Editing a minibinder against Immunity protein 22

The binder covers a set of strands, neighbouring loops and a stretch of helix on Immunity protein 22, from the Chryseobacterium group. This surface mixes aromatic and aliphatic side chains with acidic ones and accessible backbone. All structures and changes in binding described here are computed, not measured.

Target sequence: MGLLSNILWAFQKKGYSSIEDFNKEITDYQTRILKEKASWEPHKVVIDAPEINVCYEAWIKGKEDIAVNETIIGDENEVFSEDNSDYDMFQVEFCAKLKADNGANFTALDLMYQLHNQVSHKELGDHIFFEGLTANDTEEQDNDLPLYFMYLGS

Starting binder, 87 residues: MRRSFLSREERLALLYRVLYAFLSGHLSEEEAEEQVREVREALEAVSAELANFYAFQIRRAAEEGDLEGALENIELLRAHAEEARSQ

This is the structural model for those sequences.
Amino acid sequence: MGLLSNILWAFQKKGYSSIEDFNKEITDYQTRILKEKASWEPHKVVIDAPEINVCYEAWIKGKEDIAVNETIIGDENEVFSEDNSDYDMFQVEFCAKLKADNGANFTALDLMYQLHNQVSHKELGDHIFFEGLTANDTEEQDNDLPLYFMYLGS
Amino acid sequence: MRRSFLSREERLALLYRVLYAFLSGHLSEEEAEEQVREVREALEAVSAELANFYAFQIRRAAEEGDLEGALENIELLRAHAEEARSQ
């Protein structure tokens, strides 16, 4: 089972400036829908590392929508070519570097807060439901940081 | 690109294939078919949020070989579907 795969959350096209407001919203969302089966443990350490990379797909209008903590997967010239445009949008795979708020490890809340705000300004289409993170355990980590893939459902 | 989105229909088709293959290794073919049919009907009866959540939970349990988890999530899904039909 992937990391946090039991957490019900729908990404929204707006960020949260308060982690406390985010925690209230995600807690209420799960409790309202899952009731006593909700298993949200916001302060549990879920990744014991101070920095990670997380990959995900989204649509953007152009290079100016790439955040400072993001790189894209693939050749930039090919990704943003007119041939790959659909309704003036480009489907791009991103890798974002995230730093734990406490400088040591990610709690479930810290991680979900950062993931939400990381994609809140991007187009996800109808694939807005969080379906957990899968660690890249194929060893290939000579690039130094733990790597995760974030999956979204519809 | 290594990752791409499956459509809703594709995700459901995957669920039914994975679940049938898994359950038929533990139950009779008739019982497995019945479980898959009940899951399909229940997913049609609940909200989009619940449908996405339980479809995912059931598929992952089946892929991980977790029979107890799969059956528990199917039962929870059916309970939600029954509540929805009673409203």

The binder's N-terminal loop lies across target Glu57, Trp59 and His127, and helix 1 reaches target Glu131. Helix 3 supplies much of the remaining interface, against target Ile33, Leu34, Phe129 and both ends of the target chain. Every edit is to the binder and is made on the running best, initially the starting design.

The first mutant has arginine in place of Phe5, which rests on target Glu57, Trp59 and His127, and leucine in place of Asn52, a helix 3 residue that meets target Phe129 and Gly153 and hydrogen-bonds to the backbone of Ser154. With these edits, contact with the target should weaken. No reliable bound structure emerges, so the share of each edit is unclear.

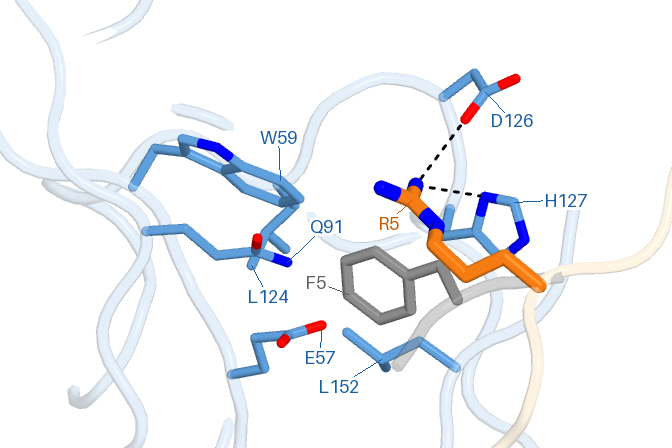
Arginine in place of Phe5 near target Glu57, Trp59 and His127, with the old side chain gray, the new one orange and target residues blue. Each close-up shows one of several predicted models, with close polar atoms joined by dashes; the text goes by what most predictions agree on, which may be fewer bonds.

Next come lysine in place of Arg11, tyrosine in place of Glu64 and tryptophan in place of Glu83. The originals, on helices 1, 3 and 4, respectively form a salt bridge with target Glu131, hydrogen-bond to target Met1 and graze target Lys35. This binder is predicted to underperform the running best. Its placement is uncertain, though the shorter lysine may make a poorer salt bridge.

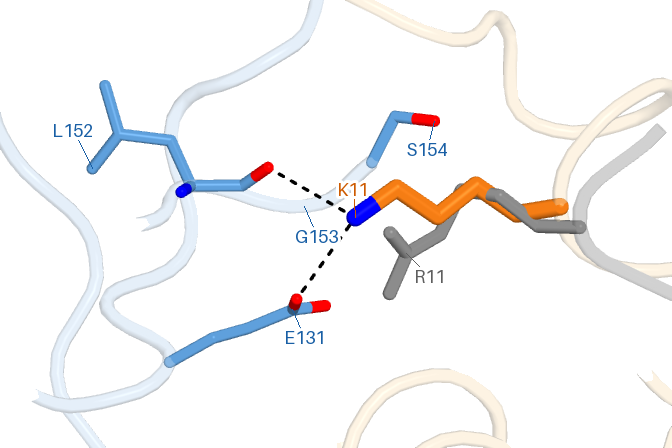
Lysine in place of Arg11, with target Glu131 and Gly153.

Leucine in place of Asn52 is then tried alone, at the contact with target Phe129, Gly153 and Ser154. Of the two designs, the better predicted binder is the running best. The mutant has no dependable fit, which suggests that a branched, nonpolar side chain sits badly beside the target's polar C-terminus.

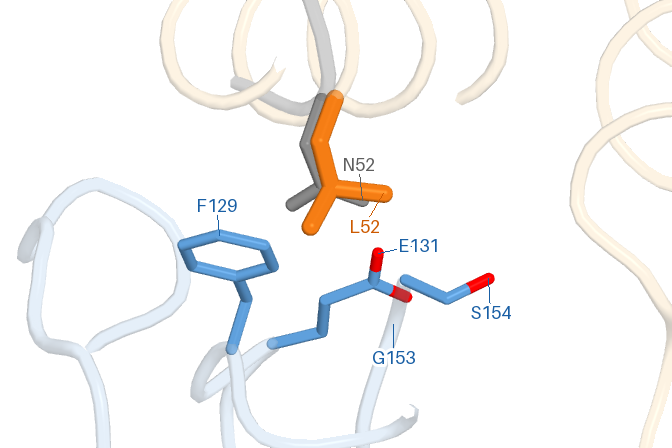
Leucine in place of Asn52, with target Phe129, Gly153 and Ser154.

Another mutant carries isoleucine in place of Arg3, a loop residue with no steady partner, alanine in place of Phe5, by target Trp59, and leucine in place of Arg11, the partner of target Glu131. The predicted effect on binding is negative. New contacts cannot be assigned, but losing both an aromatic ring and a charge pair is a plausible cost.

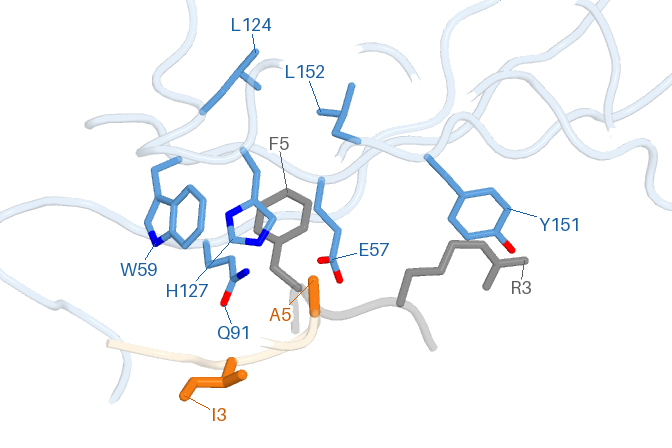
Isoleucine in place of Arg3 and alanine in place of Phe5, with target Trp59, His127 and Tyr151.

Threonine in place of Arg8 alters a helix 1 residue that just brushes target Ser154. With this edit, binding should stay about the same. The threonine hydrogen-bonds to that serine and its backbone, perhaps only replacing bonds otherwise made to water. The edit is not kept.

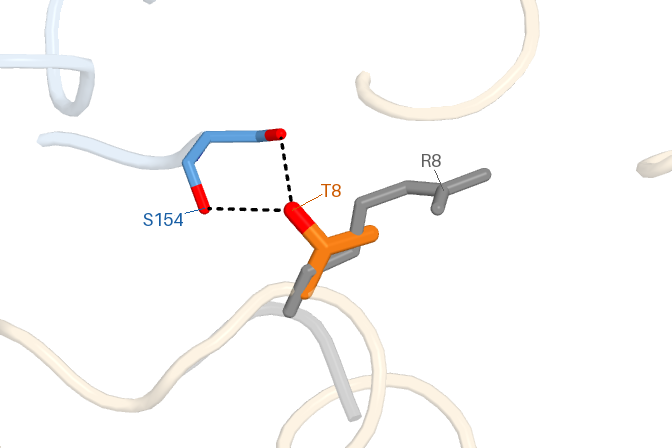
Threonine in place of Arg8, with target Ser154.

Aspartate in place of Leu6, whose backbone bonds to target His127, is combined with leucine in place of Asn52, beside target Ser154, and tryptophan in place of Leu76, which leans on target Lys37 from helix 4. This binder is expected to fall short of the running best. It cannot be placed with confidence. Leucine at 52 is already unfavorable alone, so little can be inferred about its companions.

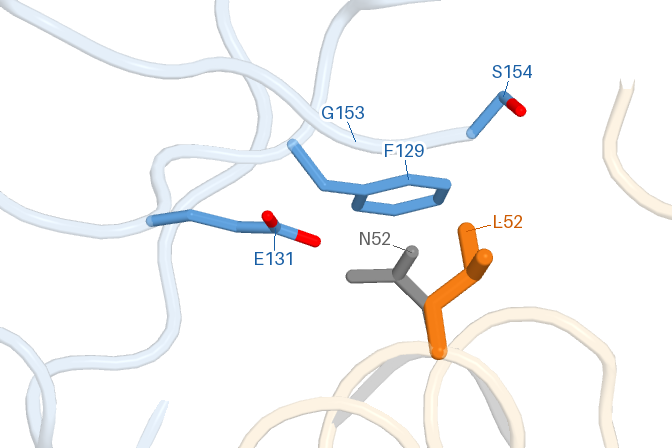
Leucine in place of Asn52, with target Phe129, Glu131 and Ser154.

The next mutant has aspartate in place of the unengaged Arg3, methionine in place of Phe5, by target Trp59, and alanine in place of Phe56, which lies against target Ser5 and Glu131 from helix 3. Between this and the running best, the prediction favors the running best. The bound arrangement is unresolved. Removing the ring at 56 could leave a gap, but that edit is not isolated.

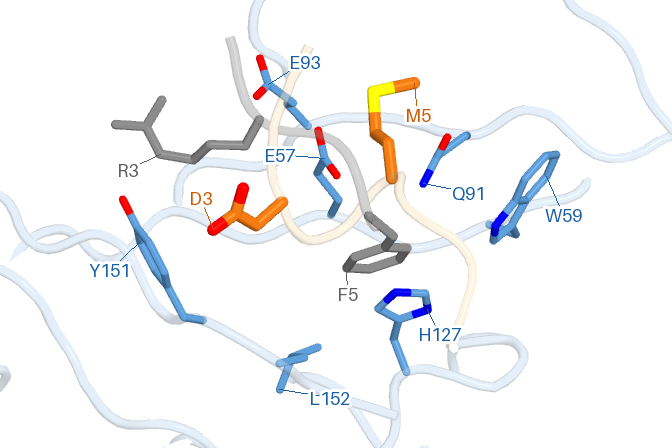
Methionine in place of Phe5 and aspartate in place of Arg3, with target Glu57, Trp59 and Tyr151.

Aspartate in place of Arg3 returns with serine in place of Asn52 and aspartate in place of Glu64, replacing side chains that bond to the backbones of target Ser154 and Met1. The predicted outlook is neutral, and the running best stands. Both hydrogen bonds disappear, although Ser52 still meets target Phe129. Binder Ser4 gains a backbone bond to target His127, while Phe5 trades that histidine for target Gln91. The lost bonds seem dispensable, or the loop compensates.

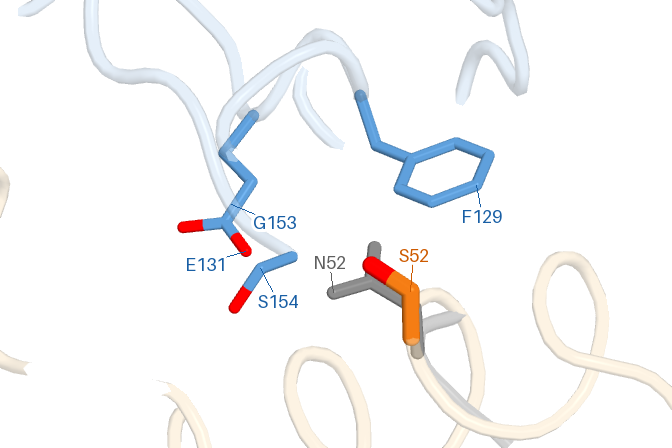
Serine in place of Asn52, with target Phe129 and Ser154.

Alanine in place of Arg8 and alanine in place of Glu72 trim residues that skim target Ser154 and Lys37, while isoleucine in place of Leu50 alters a helix 3 contact with target Ile33. Binding should persist essentially unchanged, and none of these is kept. Ile50 preserves the hydrophobic contact, Ala8 stays marginal and Ala72 has no steady partner, so probably little of value is gained or lost.

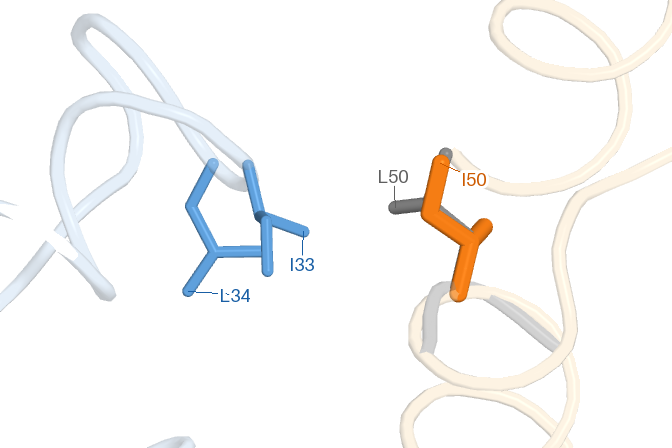
Isoleucine in place of Leu50, with target Ile33 and Leu34.

Tyrosine in place of Arg8 and methionine in place of Leu50 revisit the positions beside target Ser154 and Ile33. This binder is predicted to trail the running best. No trustworthy complex is available to explain why; either the bulky ring or the longer, unbranched chain might fit poorly.

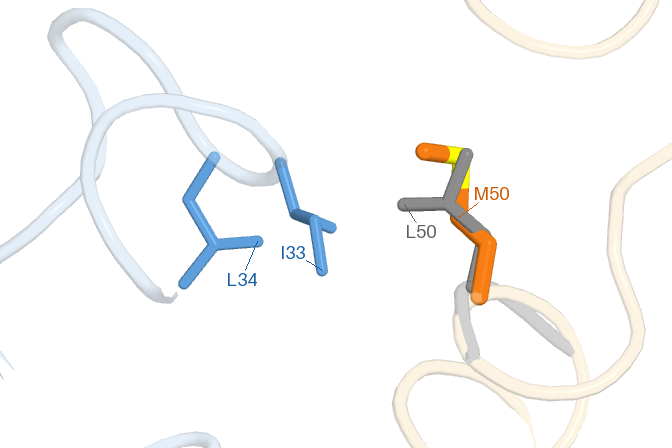
Methionine in place of Leu50, with target Ile33 and Leu34.

Arginine in place of Met1 and methionine in place of Ser4 change loop residues that scarcely reach target Gln91 and Glu57. They come with serine in place of Asn52, by target Phe129 and Ser154. Of the two designs, the better predicted binder is the mutant, which becomes the running best. Arg1 forms a salt bridge with target Glu93 and lies against Phe149, Met4 meets target Tyr151, and Ser52 retains target Phe129. Binder Phe5 also reaches target Gln91, and Arg11 target Gly153. A fuller grip on the strands is the likely reason, though no single edit can be credited.

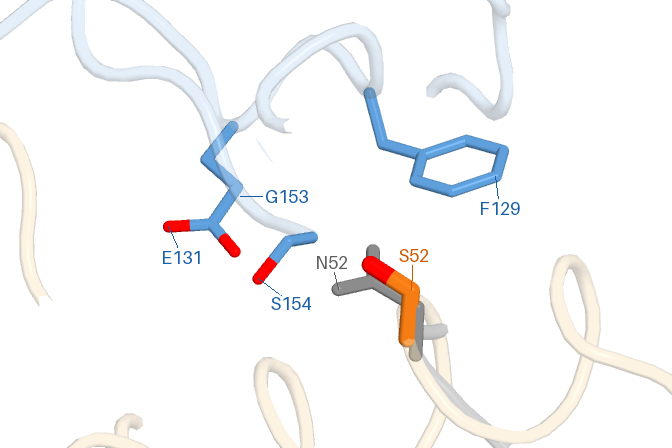
Serine in place of Asn52, with target Phe129, Gly153 and Ser154.

On this background come methionine in place of Phe5, now touching target Glu57, Ala58, Gln91 and His127, and arginine in place of Ala48, a helix 3 residue at the edge of target Phe129. The predicted outlook is strongly positive, and both edits carry forward. Met5 makes a backbone hydrogen bond to target Glu57 and settles among Trp59, Leu124 and His127. Arg48 lies on target Phe129 and bonds to the backbone of Asp126. Binder Met4 adds target Tyr56 and Glu93, and His80 adds target Leu34, while Arg60 loses a bond to target Ser5 and Glu64 its packing with target Met1. Flexible methionine may let the loop seat closer as arginine spans a distance alanine cannot. The earlier setback involving Met5 may reflect its different companions.

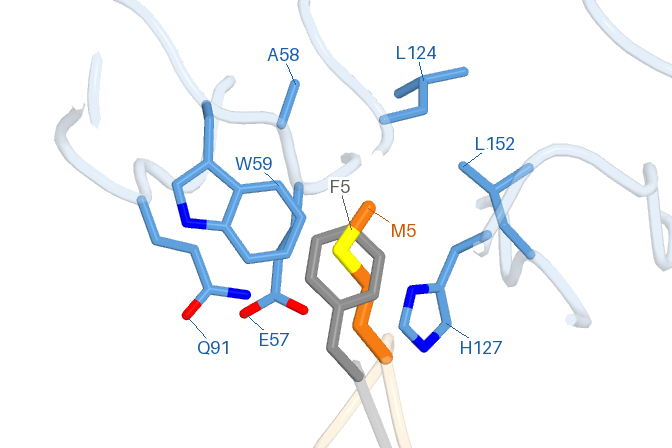
Methionine in place of Phe5, with target Glu57, Trp59, Leu124 and His127.

Arginine in place of Gln57 changes a helix 3 residue that hydrogen-bonds to the backbone of target Ser5. With this edit, contact with the target should weaken. Arginine keeps the bond, but binder Arg2 leaves target Phe149, and Met4 leaves target Tyr56 and Glu93. The longer, charged side chain may shift the binder, though the local contacts do not explain the result.

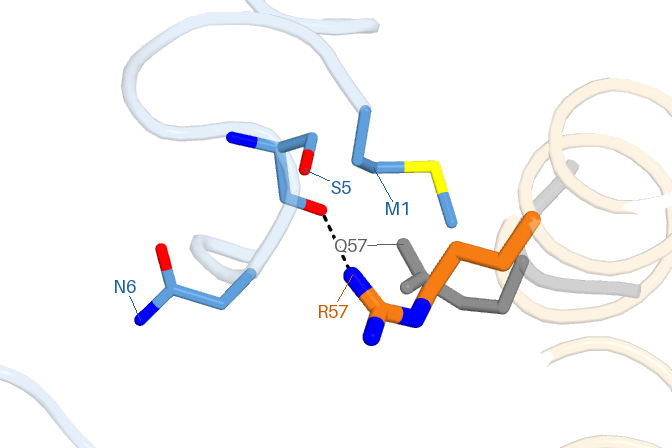
Arginine in place of Gln57, with target Met1, Ser5 and Asn6.

Aspartate in place of Arg3, which now grazes target Tyr151, is tried alone. This binder is expected to match the running best, and is not kept. Asp3 only brushes target His127, suggesting that charge matters little here. Binder Leu76 gains target Lys37, while Met4 loses target Tyr56, Glu93 and Tyr151, so such losses need not lower predicted binding.

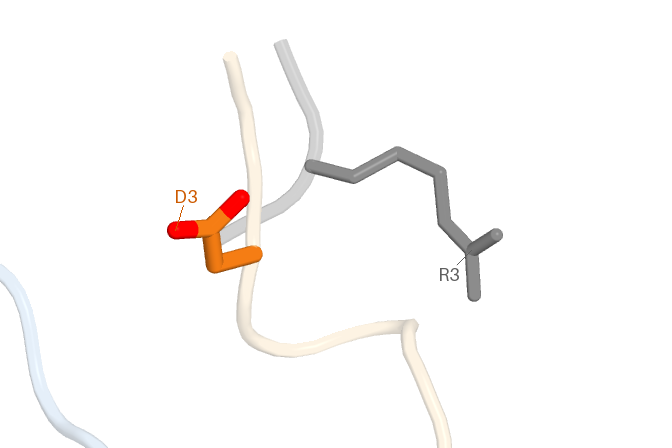
Aspartate in place of Arg3, with no target residue near enough to draw.

Proline in place of Ser7 alters the loop just before helix 1, in light contact with target His127 and Ser154. Between the two designs, the prediction favors the mutant, which becomes the running best. Proline's own contacts are just as light, but binder Met4 gains target Cys55. By restricting the backbone, proline may hold the loop in its bound shape.

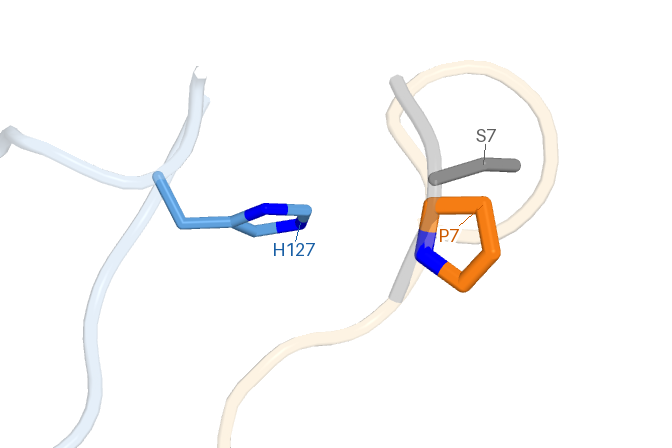
Proline in place of Ser7, with target His127.

Isoleucine in place of Met4 is paired with asparagine in place of Arg48. The methionine sits among target Cys55, Tyr56, Glu57, Glu93, Phe149 and Tyr151, with backbone bonds to Glu57 and Leu152. The arginine covers target Phe129 and bonds to the backbones of Asp126 and Ser154. The predicted outlook is strongly negative. Ile4 merely skims target Glu57, Asn48 hardly reaches target Phe129, and Met5 loses target Leu124, although binder Arg60 regains its bond to target Ser5. Both replacements probably lack reach, and isoleucine's branch may unseat the loop, but their effects are not separated.

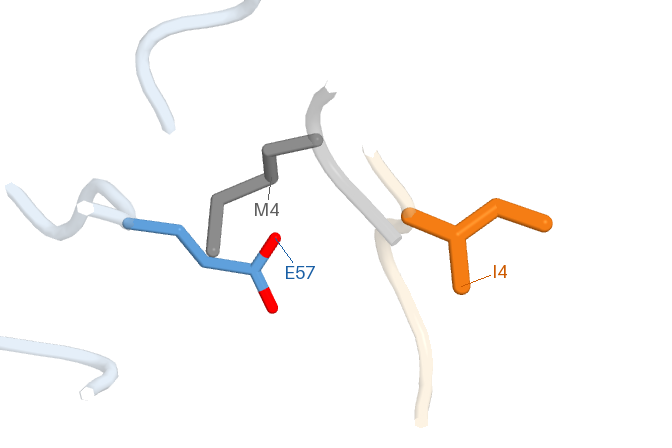
Isoleucine in place of Met4, with target Glu57.

The best design overall, predicted to bind far better than the start, has arginine in place of Met1, methionine in place of Ser4 and of Phe5, proline in place of Ser7, arginine in place of Ala48 and serine in place of Asn52.

Its sequence: RRRMMLPREERLALLYRVLYAFLSGHLSEEEAEEQVREVREALEAVSRELASFYAFQIRRAAEEGDLEGALENIELLRAHAEEARSQ

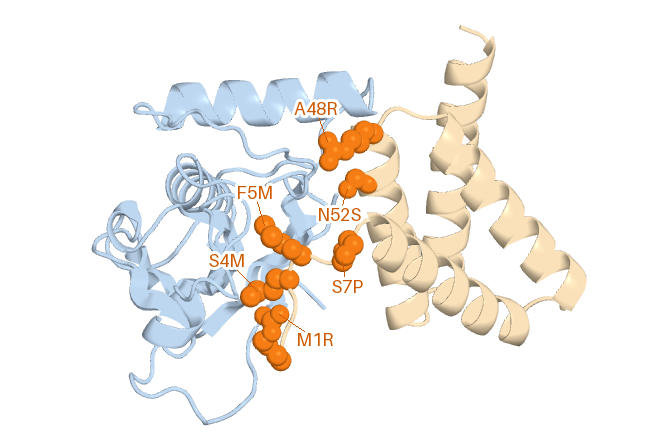
The whole final complex, with the target pale blue, the binder pale orange and side chains that differ from the start as orange spheres.

The predictions favor a binder whose N-terminal loop lies closely along the target's strands, with backbone hydrogen bonds from positions 4 to 6, flexible hydrophobic methionines at 4 and 5, and proline at 7. Arginine at 1 accompanies a gain, but is not among the final design's main contacts. On helix 3 they favor a long hydrogen-bond donor at 48 over target Phe129, leucine or isoleucine at 50 against target Ile33, a small polar residue at 52 and glutamine at 57. Binder Phe53 and Phe56 supply aromatic packing, and Arg11 pairs with target Glu131. The clearest things to avoid are leucine at 52 and arginine at 57. Shorter side chains at 4, 11, 48 and 56 also look unfavorable, though that evidence comes only from combined edits.